Single substitutions in a two-helix minibinder against an Actinomycetes HTH cro/C1-type protein

The target was an HTH cro/C1-type domain-containing protein from Actinomycetes, a member of a family whose helix-turn-helix fold typically binds DNA. The binder was a minibinder of 87 residues that met the target through two helices. Nothing here was tested at the bench: the structures and the binding outcomes alike were computed.

Target sequence: MSDPEAPASPHPWEQQRQAMGAFIRHQRELANMSLRQLSQVTRISNAYLSQIERGMHDPTVRVLLQIGDALHLSLEEMLQKAEETQGAEDSVLSVEAAIAADTVLTTEEKKALLAVYRTYVSAHA

Starting binder sequence: SSPEDRARAASDAVNAANIRLRRRVLPQLREIAREDPGFKPRGLRTARMLLRRTLRARGQSRSKDPELAAEFDRAIRELRELIRELQ

The two are predicted to dock like this:
Amino acid sequence: MSDPEAPASPHPWEQQRQAMGAFIRHQRELANMSLRQLSQVTRISNAYLSQIERGMHDPTVRVLLQIGDALHLSLEEMLQKAEETQGAEDSVLSVEAAIAADTVLTTEEKKALLAVYRTYVSAHA
Amino acid sequence: SSPEDRARAASDAVNAANIRLRRRVLPQLREIAREDPGFKPRGLRTARMLLRRTLRARGQSRSKDPELAAEFDRAIRELRELIRELQ
């Protein structure tokens, strides 16, 4: 419970999976589709789609094709988003996205944390 | 965490992404195209996009880690091979 550090060797592609899942969820929401509706169109179980959106499973290319057909997304778009989360730059964006998405902190606290974070990151550039 | 630890984590993340591309994505593209020749134009566009992004990522990398450089080389080589196969 008191280990705030990342695990010694997390799955190397975890950020990539999470970015892909978030992208799929965002696109589904833009299309005004519930998870159940997407499940019905793709014939992928609701539980499995939920796991993909949460970054808990890495979808196969065939599953991505099924999702893309349902959401009118090309395979290129979906794979490009997964690839864009690679590297140190993507790690920085992940930290800022996590701060922005926090449900506990106030807007002013988020602004303060982002300012401090960006200052320290800039100092190490 | 130290600057050295952060640089290592970033290098490992990029390395893992290249390994995932080679071991999971490219074989699946090849298999789908083999089963459905009509997929070849889509597969070719996808492979070319992935090659462009991999070359760009290599050019933007400041790492001097020889393992990462070798993994980039392997990924690029396999992408070019797949492109030849799909043409």

The site on the target was mostly helical. Pro12, Trp13 and Gln16 lay at one end, Val61, Arg62, Leu65 and Asp69 along one stretch, and Leu75, Glu76, Leu79, Gln80, Ala82 and Glu83 along another. Asp58, Thr60 and Gln86 sat in loops. It was a mixed surface, with greasy patches of valine and leucine bordered by acidic residues and one basic residue, Arg62.

The starting binder matched much of that pattern. On its helix 1, Arg20 and Arg24 paired with target Asp58, Gln28 and Ile32 covered target Val61, and Glu35 paired with target Arg62. On its helix 2, Phe39 packed on target Leu65, Arg42 and Arg45 paired with target Asp69 and Glu76, Thr46 hydrogen-bonded to target Glu76, and Met49 and Arg53 lay over target Gln80.

1. The first mutant carried p.Arg53Ile, on helix 2 of the binder. It was more likely to bind than the starting design, by the model, and became the best design so far. Arg53 had packed on target Gln80 and Glu83; Ile53 only grazed Glu83. The whole pose shifted, and binder Arg22 formed a salt bridge with Glu83 while Arg20 lost its own with Asp58. Arg22 may have taken over the charge pairing at Glu83, leaving little need for a charge at position 53.

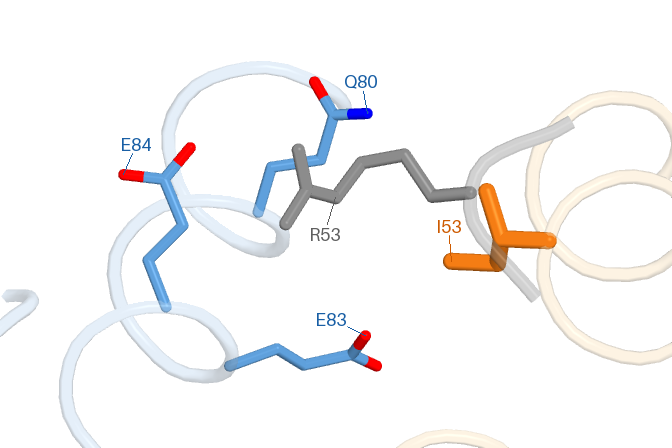
Close-up of p.Arg53Ile, with the old side chain in gray, the new one in orange and target residues Gln80, Glu83 and Glu84 in blue. Dashes in these pictures mark polar contacts in a single prediction; a bond that most other predictions lack is treated as absent in the text.

2. The next mutant added p.Glu31Asn, on helix 1, to the design with Ile53. The substitution was predicted to destabilize the complex severely, and the best design so far stood. Glu31 had made only a light contact with target Arg62, and with Asn31 the model settled on no reliable binding arrangement. Asparagine has no negative charge to offer the positive Arg62, which may have contributed, though so slight a contact hardly explains so large a drop.

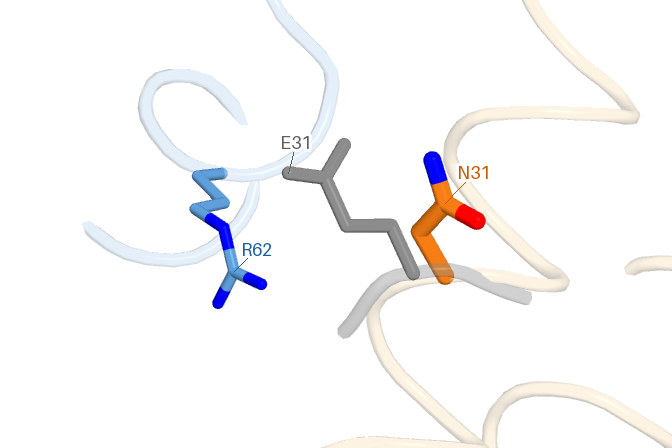
Close-up of p.Glu31Asn, with target residue Arg62.

3. In the p.Arg24His mutant, the change fell on helix 1, near target Gln16 and Asp58. The predicted effect was strongly negative, and Arg24 was kept. In the best design so far this arginine touched both target residues lightly; with histidine, no trustworthy pose emerged. Histidine is shorter and mostly uncharged at neutral pH, so it was probably a poorer partner for the acidic Asp58.

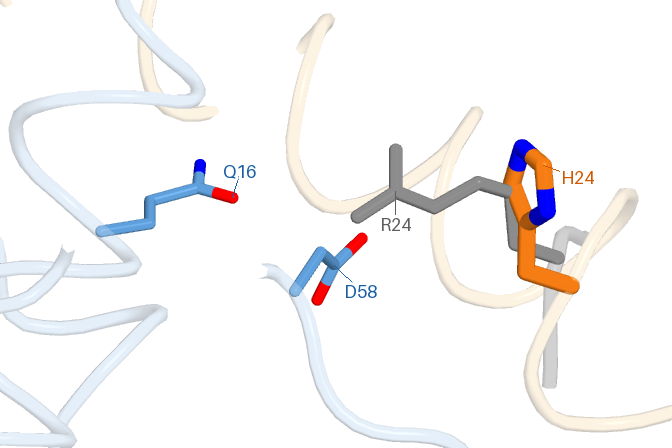
Close-up of p.Arg24His, with target residues Gln16 and Asp58.

4. The p.Leu21Val mutant trimmed a greasy side chain on helix 1. The predicted effect was neutral, and Leu21 stayed. Leucine had packed on target Gln16 and Glu83; valine kept Gln16 but lost Glu83, and binder Met49 lost its packing on Gln80. The smaller side chain was still nonpolar and still covered Gln16, which may have been enough.

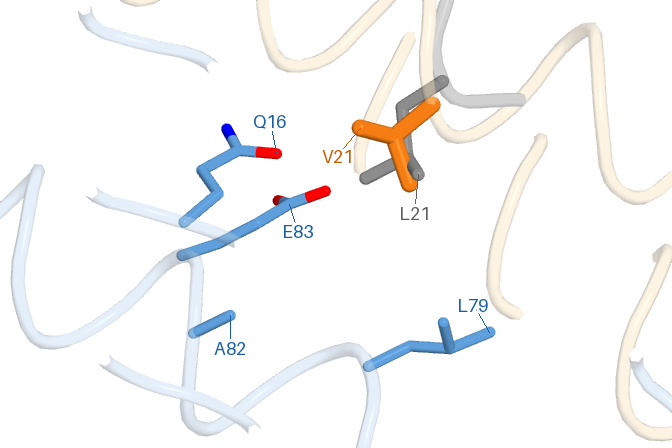
Close-up of p.Leu21Val, with target residues Gln16, Leu79, Ala82 and Glu83.

5. The p.Val14Asn mutant put a polar side chain near the start of helix 1. By the model, it was about as likely to bind as the best design so far, which was retained. Val14 had brushed target Gln86 and Gly87, and Asn14 brushed Gln16 and Gln86 instead. With contacts this light on either side of the change, polarity at this spot probably mattered little.

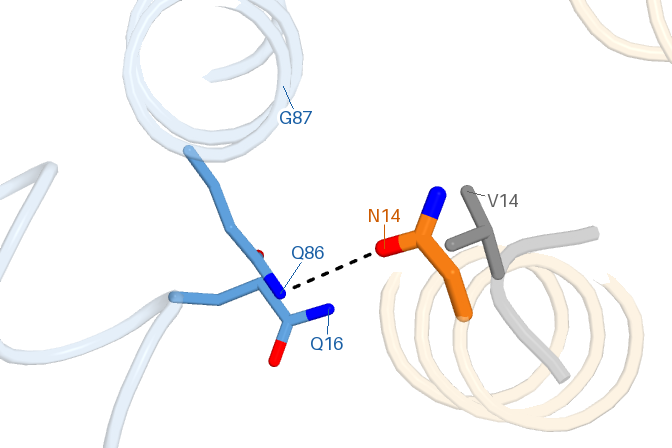
Close-up of p.Val14Asn, with target residues Gln16, Gln86 and Gly87.

6. The p.Leu26Ala mutant shortened a helix 1 side chain that had no lasting contact with the target. It was predicted to stabilize the complex, and it became the best design so far, now carrying both Ile53 and Ala26. Alanine made no lasting contact either. The one gain was binder Arg24 packing on target Asp58, which is too little to explain the improvement with confidence.

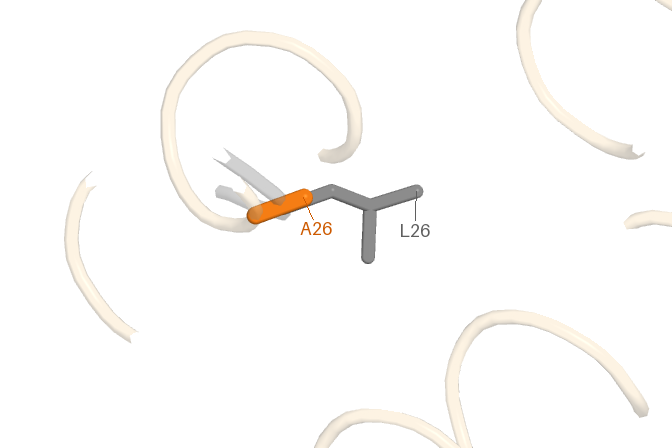
Close-up of p.Leu26Ala, where no target residue is close enough to be drawn.

7. The p.Val25Ala mutant changed the neighboring helix 1 residue. It was far less likely to bind, by the model, so Val25 remained. Valine had packed on target Val61 and Leu79, whereas alanine only skimmed Val61. Thr46 gained packing on Glu76, and Arg24 lost its packing on Asp58. The likeliest reason is that alanine was too small to cover this greasy patch.

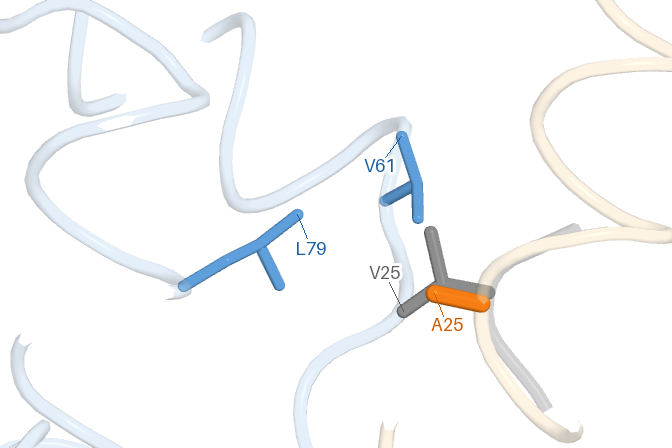
Close-up of p.Val25Ala, with target residues Val61 and Leu79.

8. The p.Ala10Thr mutant altered helix 1 near its beginning. No real change in binding was predicted, and Ala10 was kept. Neither alanine nor threonine held a stable contact with the target, so a neutral result is what one would expect of a residue outside the interface.

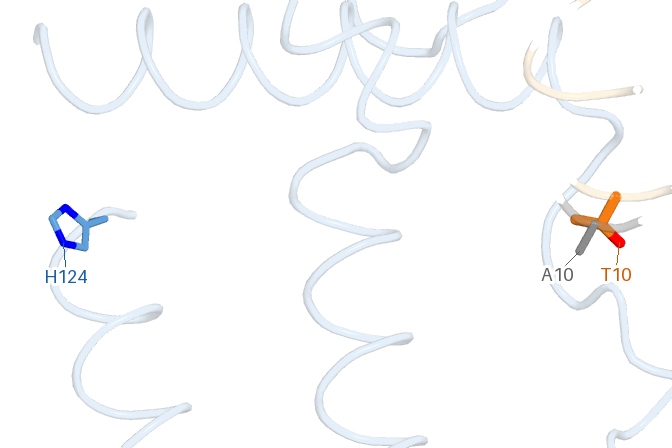
Close-up of p.Ala10Thr, with target residue His124.

9. The p.Asn18Tyr mutant placed a large aromatic ring on helix 1. It was predicted to destabilize the complex badly, and Asn18 stayed. Asparagine had hydrogen-bonded to target Gln16 and Gln86 and packed on Glu83. Tyrosine packed on Glu83 and Gln86 and hydrogen-bonded to their backbones, but lost Gln16; Arg24 also lost its packing on Asp58. More packing did not help here, perhaps because the ring was too bulky for a spot that suited a small polar side chain.

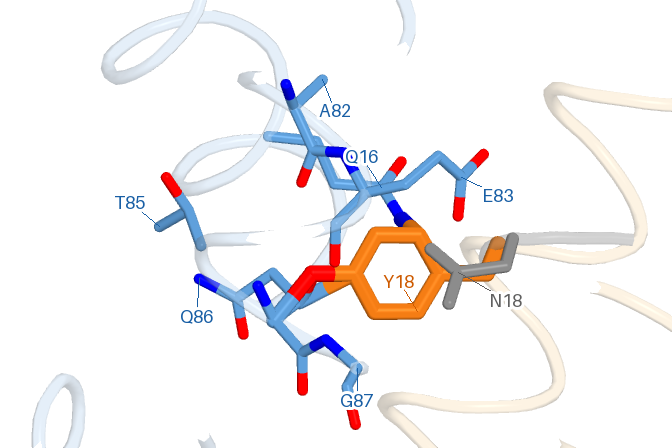
Close-up of p.Asn18Tyr, with target residues Gln16, Ala82, Glu83, Thr85, Gln86 and Gly87.

10. The p.Val14Leu mutant returned to position 14 with a longer greasy side chain. The predicted effect was again neutral, and valine was retained. Val14 had lightly touched target Pro12 and Gln86; Leu14 packed on Thr85. Leu21 gained packing on Glu83 while Arg24 lost Asp58. As with asparagine here, the position seemed to sit at an edge where side-chain character counted for little.

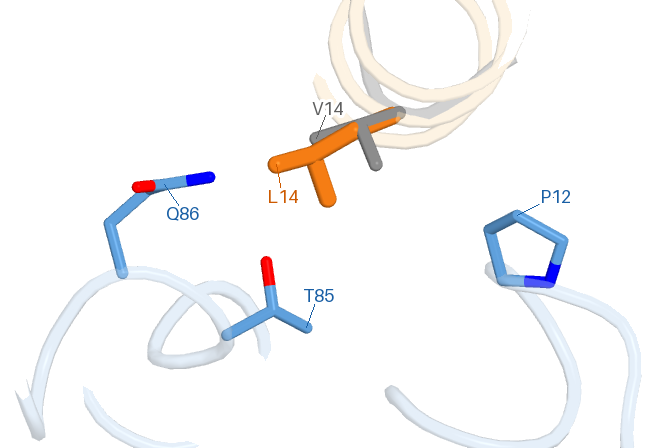
Close-up of p.Val14Leu, with target residues Pro12, Thr85 and Gln86.

11. The p.Glu31Asp mutant kept the acid at position 31 but shortened it. It was about as likely to bind as the best design so far, by the model, and Glu31 remained. The light touch on target Arg62 disappeared, yet nothing was predicted to be lost. Set beside the failure of asparagine, this suggests that the negative charge mattered more than direct contact.

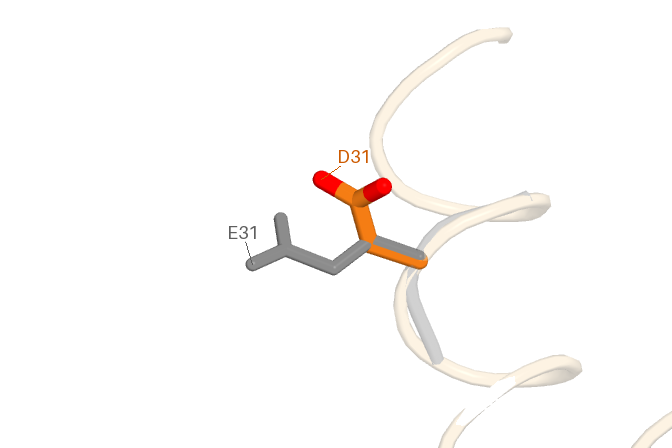
Close-up of p.Glu31Asp, with the old binder laid onto the new pose and no target residue close enough to be drawn.

12. The p.Met49Phe mutant swapped one large nonpolar side chain on helix 2 for another. Predicted binding was essentially unchanged, and Met49 was kept. Methionine had packed on target Glu76 and Gln80; phenylalanine held only Glu76. Arg24 lost its packing on Asp58, and Arg45 its salt bridge with Glu76. The retained bulk may have offset these losses.

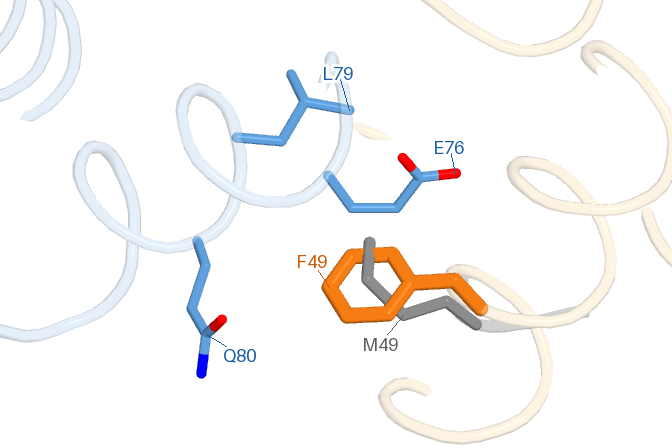
Close-up of p.Met49Phe, with target residues Glu76, Leu79 and Gln80.

13. The p.Met49Gly mutant removed the side chain at that same position. The predicted effect was strongly negative, so methionine stayed. Glycine made no lasting contact where methionine had packed on target Glu76 and Gln80, and Arg24 again lost Asp58. Since phenylalanine was tolerated, the missing bulk is the probable cause.

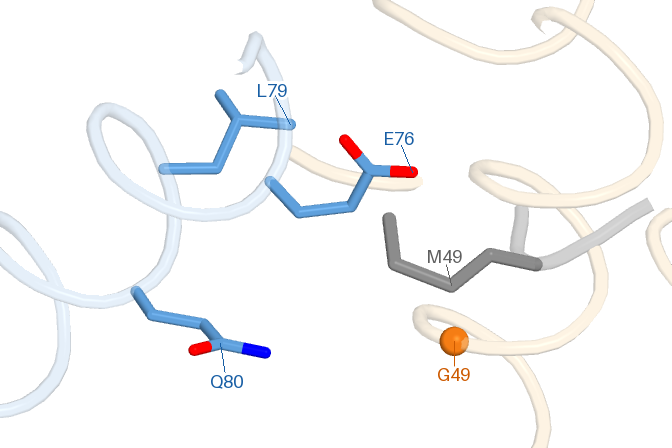
Close-up of p.Met49Gly, with target residues Glu76, Leu79 and Gln80.

14. The p.Ile53Tyr mutant revisited position 53 with an aromatic residue. The substitution was predicted to be neutral, and Ile53 was retained. Both side chains merely grazed target Glu83, although Met49 lost its packing on Gln80. A position so lightly engaged could plausibly accept a larger ring.

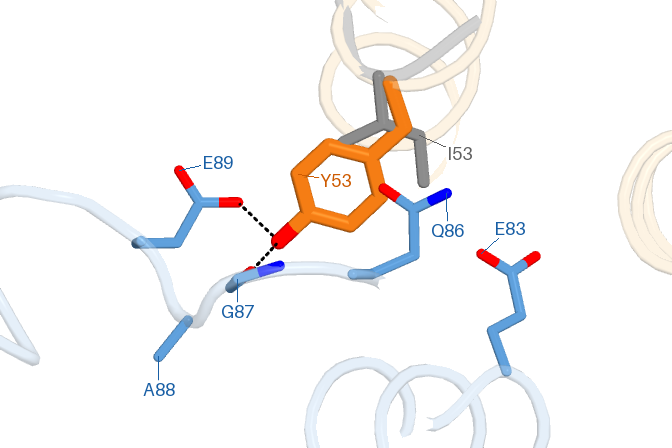
Close-up of p.Ile53Tyr, with the old binder laid onto the new pose and target residues Glu83, Gln86, Gly87, Ala88 and Glu89.

15. The p.Ile53Val mutant went the other way in size. It too was predicted to bind about as well as the best design so far, and isoleucine stayed. Valine grazed target Glu83 just as isoleucine had. Arg45 gained packing on Glu76 and Arg24 lost it on Asp58. Size appeared to matter little at this position.

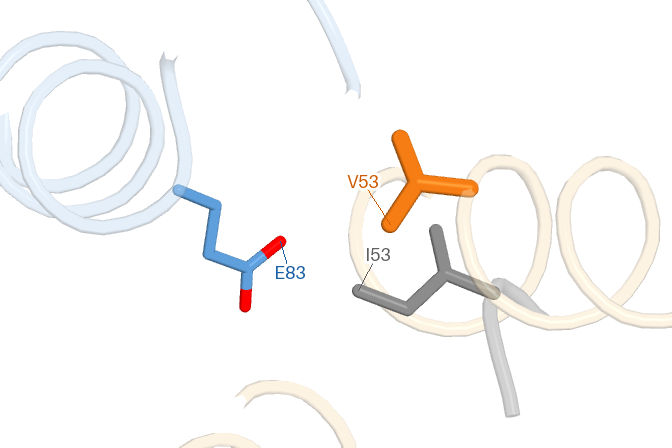
Close-up of p.Ile53Val, with target residue Glu83.

16. The p.Thr46Lys mutant put a long, charged side chain in the middle of helix 2. It was far less likely to bind, by the model, and Thr46 was kept. Threonine had packed on target Leu75 and hydrogen-bonded to Glu76 through both its side chain and its backbone. Lysine kept only the Leu75 packing. The pose shifted, and the contacts of Arg24 with Asp58, Arg45 with Glu76 and Met49 with Gln80 went too. Lysine was probably too long for this close-packed spot.

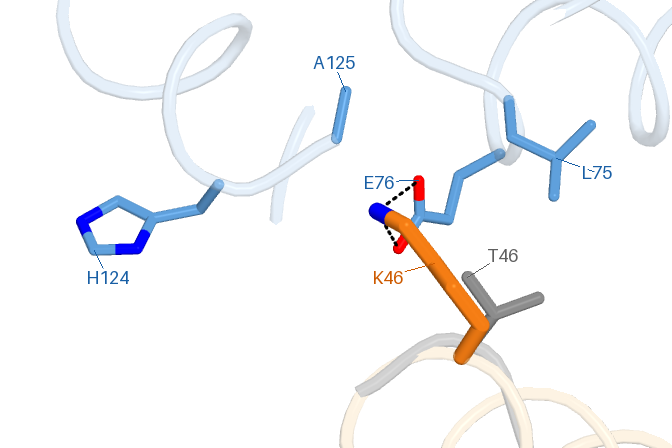
Close-up of p.Thr46Lys, with the old binder laid onto the new pose and target residues Leu75, Glu76, His124 and Ala125.

17. The p.Leu50Tyr mutant enlarged a helix 2 residue beside target Leu79. It was predicted to destabilize the complex, though not as drastically as some other substitutions, and Leu50 remained. Leucine had barely reached Leu79, while tyrosine packed on it. The contacts alone would have suggested a gain, so they do not explain the loss.

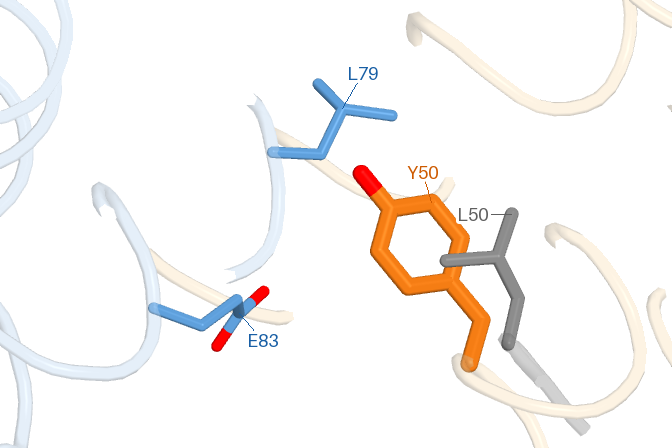
Close-up of p.Leu50Tyr, with target residues Leu79 and Glu83.

The overall best was therefore the design carrying p.Arg53Ile and p.Leu26Ala, and it was far more likely to bind than the starting design, by the model.

Final binder sequence: SSPEDRARAASDAVNAANIRLRRRVAPQLREIAREDPGFKPRGLRTARMLLRITLRARGQSRSKDPELAAEFDRAIRELRELIRELQ

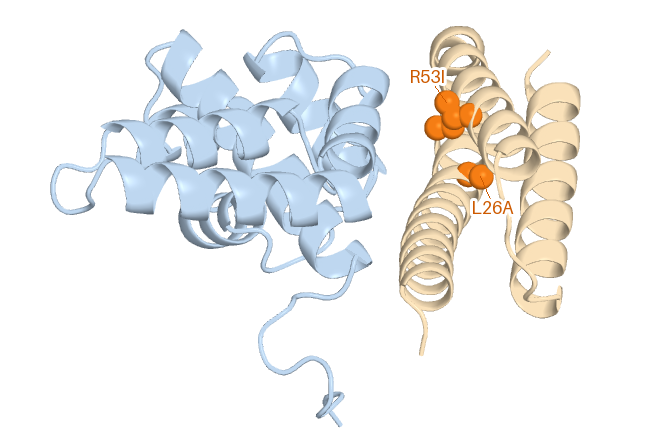
The whole final complex, with the target in pale blue, the binder in pale orange and the side chains that differ from the start as orange spheres.

What did this target want from a binder? The predictions favored a nonpolar side chain larger than alanine at position 25, over target Val61 and Leu79, and a bulky nonpolar one at position 49, over Glu76. They favored small polar residues at two places: asparagine at 18, near Gln16, Glu83 and Gln86, and threonine at 46, against Leu75 and Glu76. Tyrosine at 18 and lysine at 46 were best avoided.

Charge followed the target's own. Arginine was favored over histidine at 24, facing Asp58, and an acid over asparagine at 31, near Arg62. In the final pose, Arg22, Arg42 and Arg45 paired with Glu83, Asp69 and Glu76, and Glu35 with Arg62. Gln28, Ile32 and Phe39 covered Thr60, Val61, Arg62 and Leu65. None of these seven was substituted, so their importance is inferred from the pose alone.

Elsewhere there was more freedom. Positions 10 and 14 tolerated what was tried, as did 21 with valine. Position 53 accepted isoleucine, valine or tyrosine; isoleucine was favored over arginine, though the shift in pose clouds the reason. Alanine was favored over leucine at 26, and leucine over tyrosine at 50, without a clear explanation from the contacts.

One caution applies to reading such poses. Arg24 lost its packing on Asp58 in neutral mutants as well as in poor ones, so losing that single contact did not foretell the outcome. The predictions favored keeping the central side chains well matched in size and charge over simply adding contacts.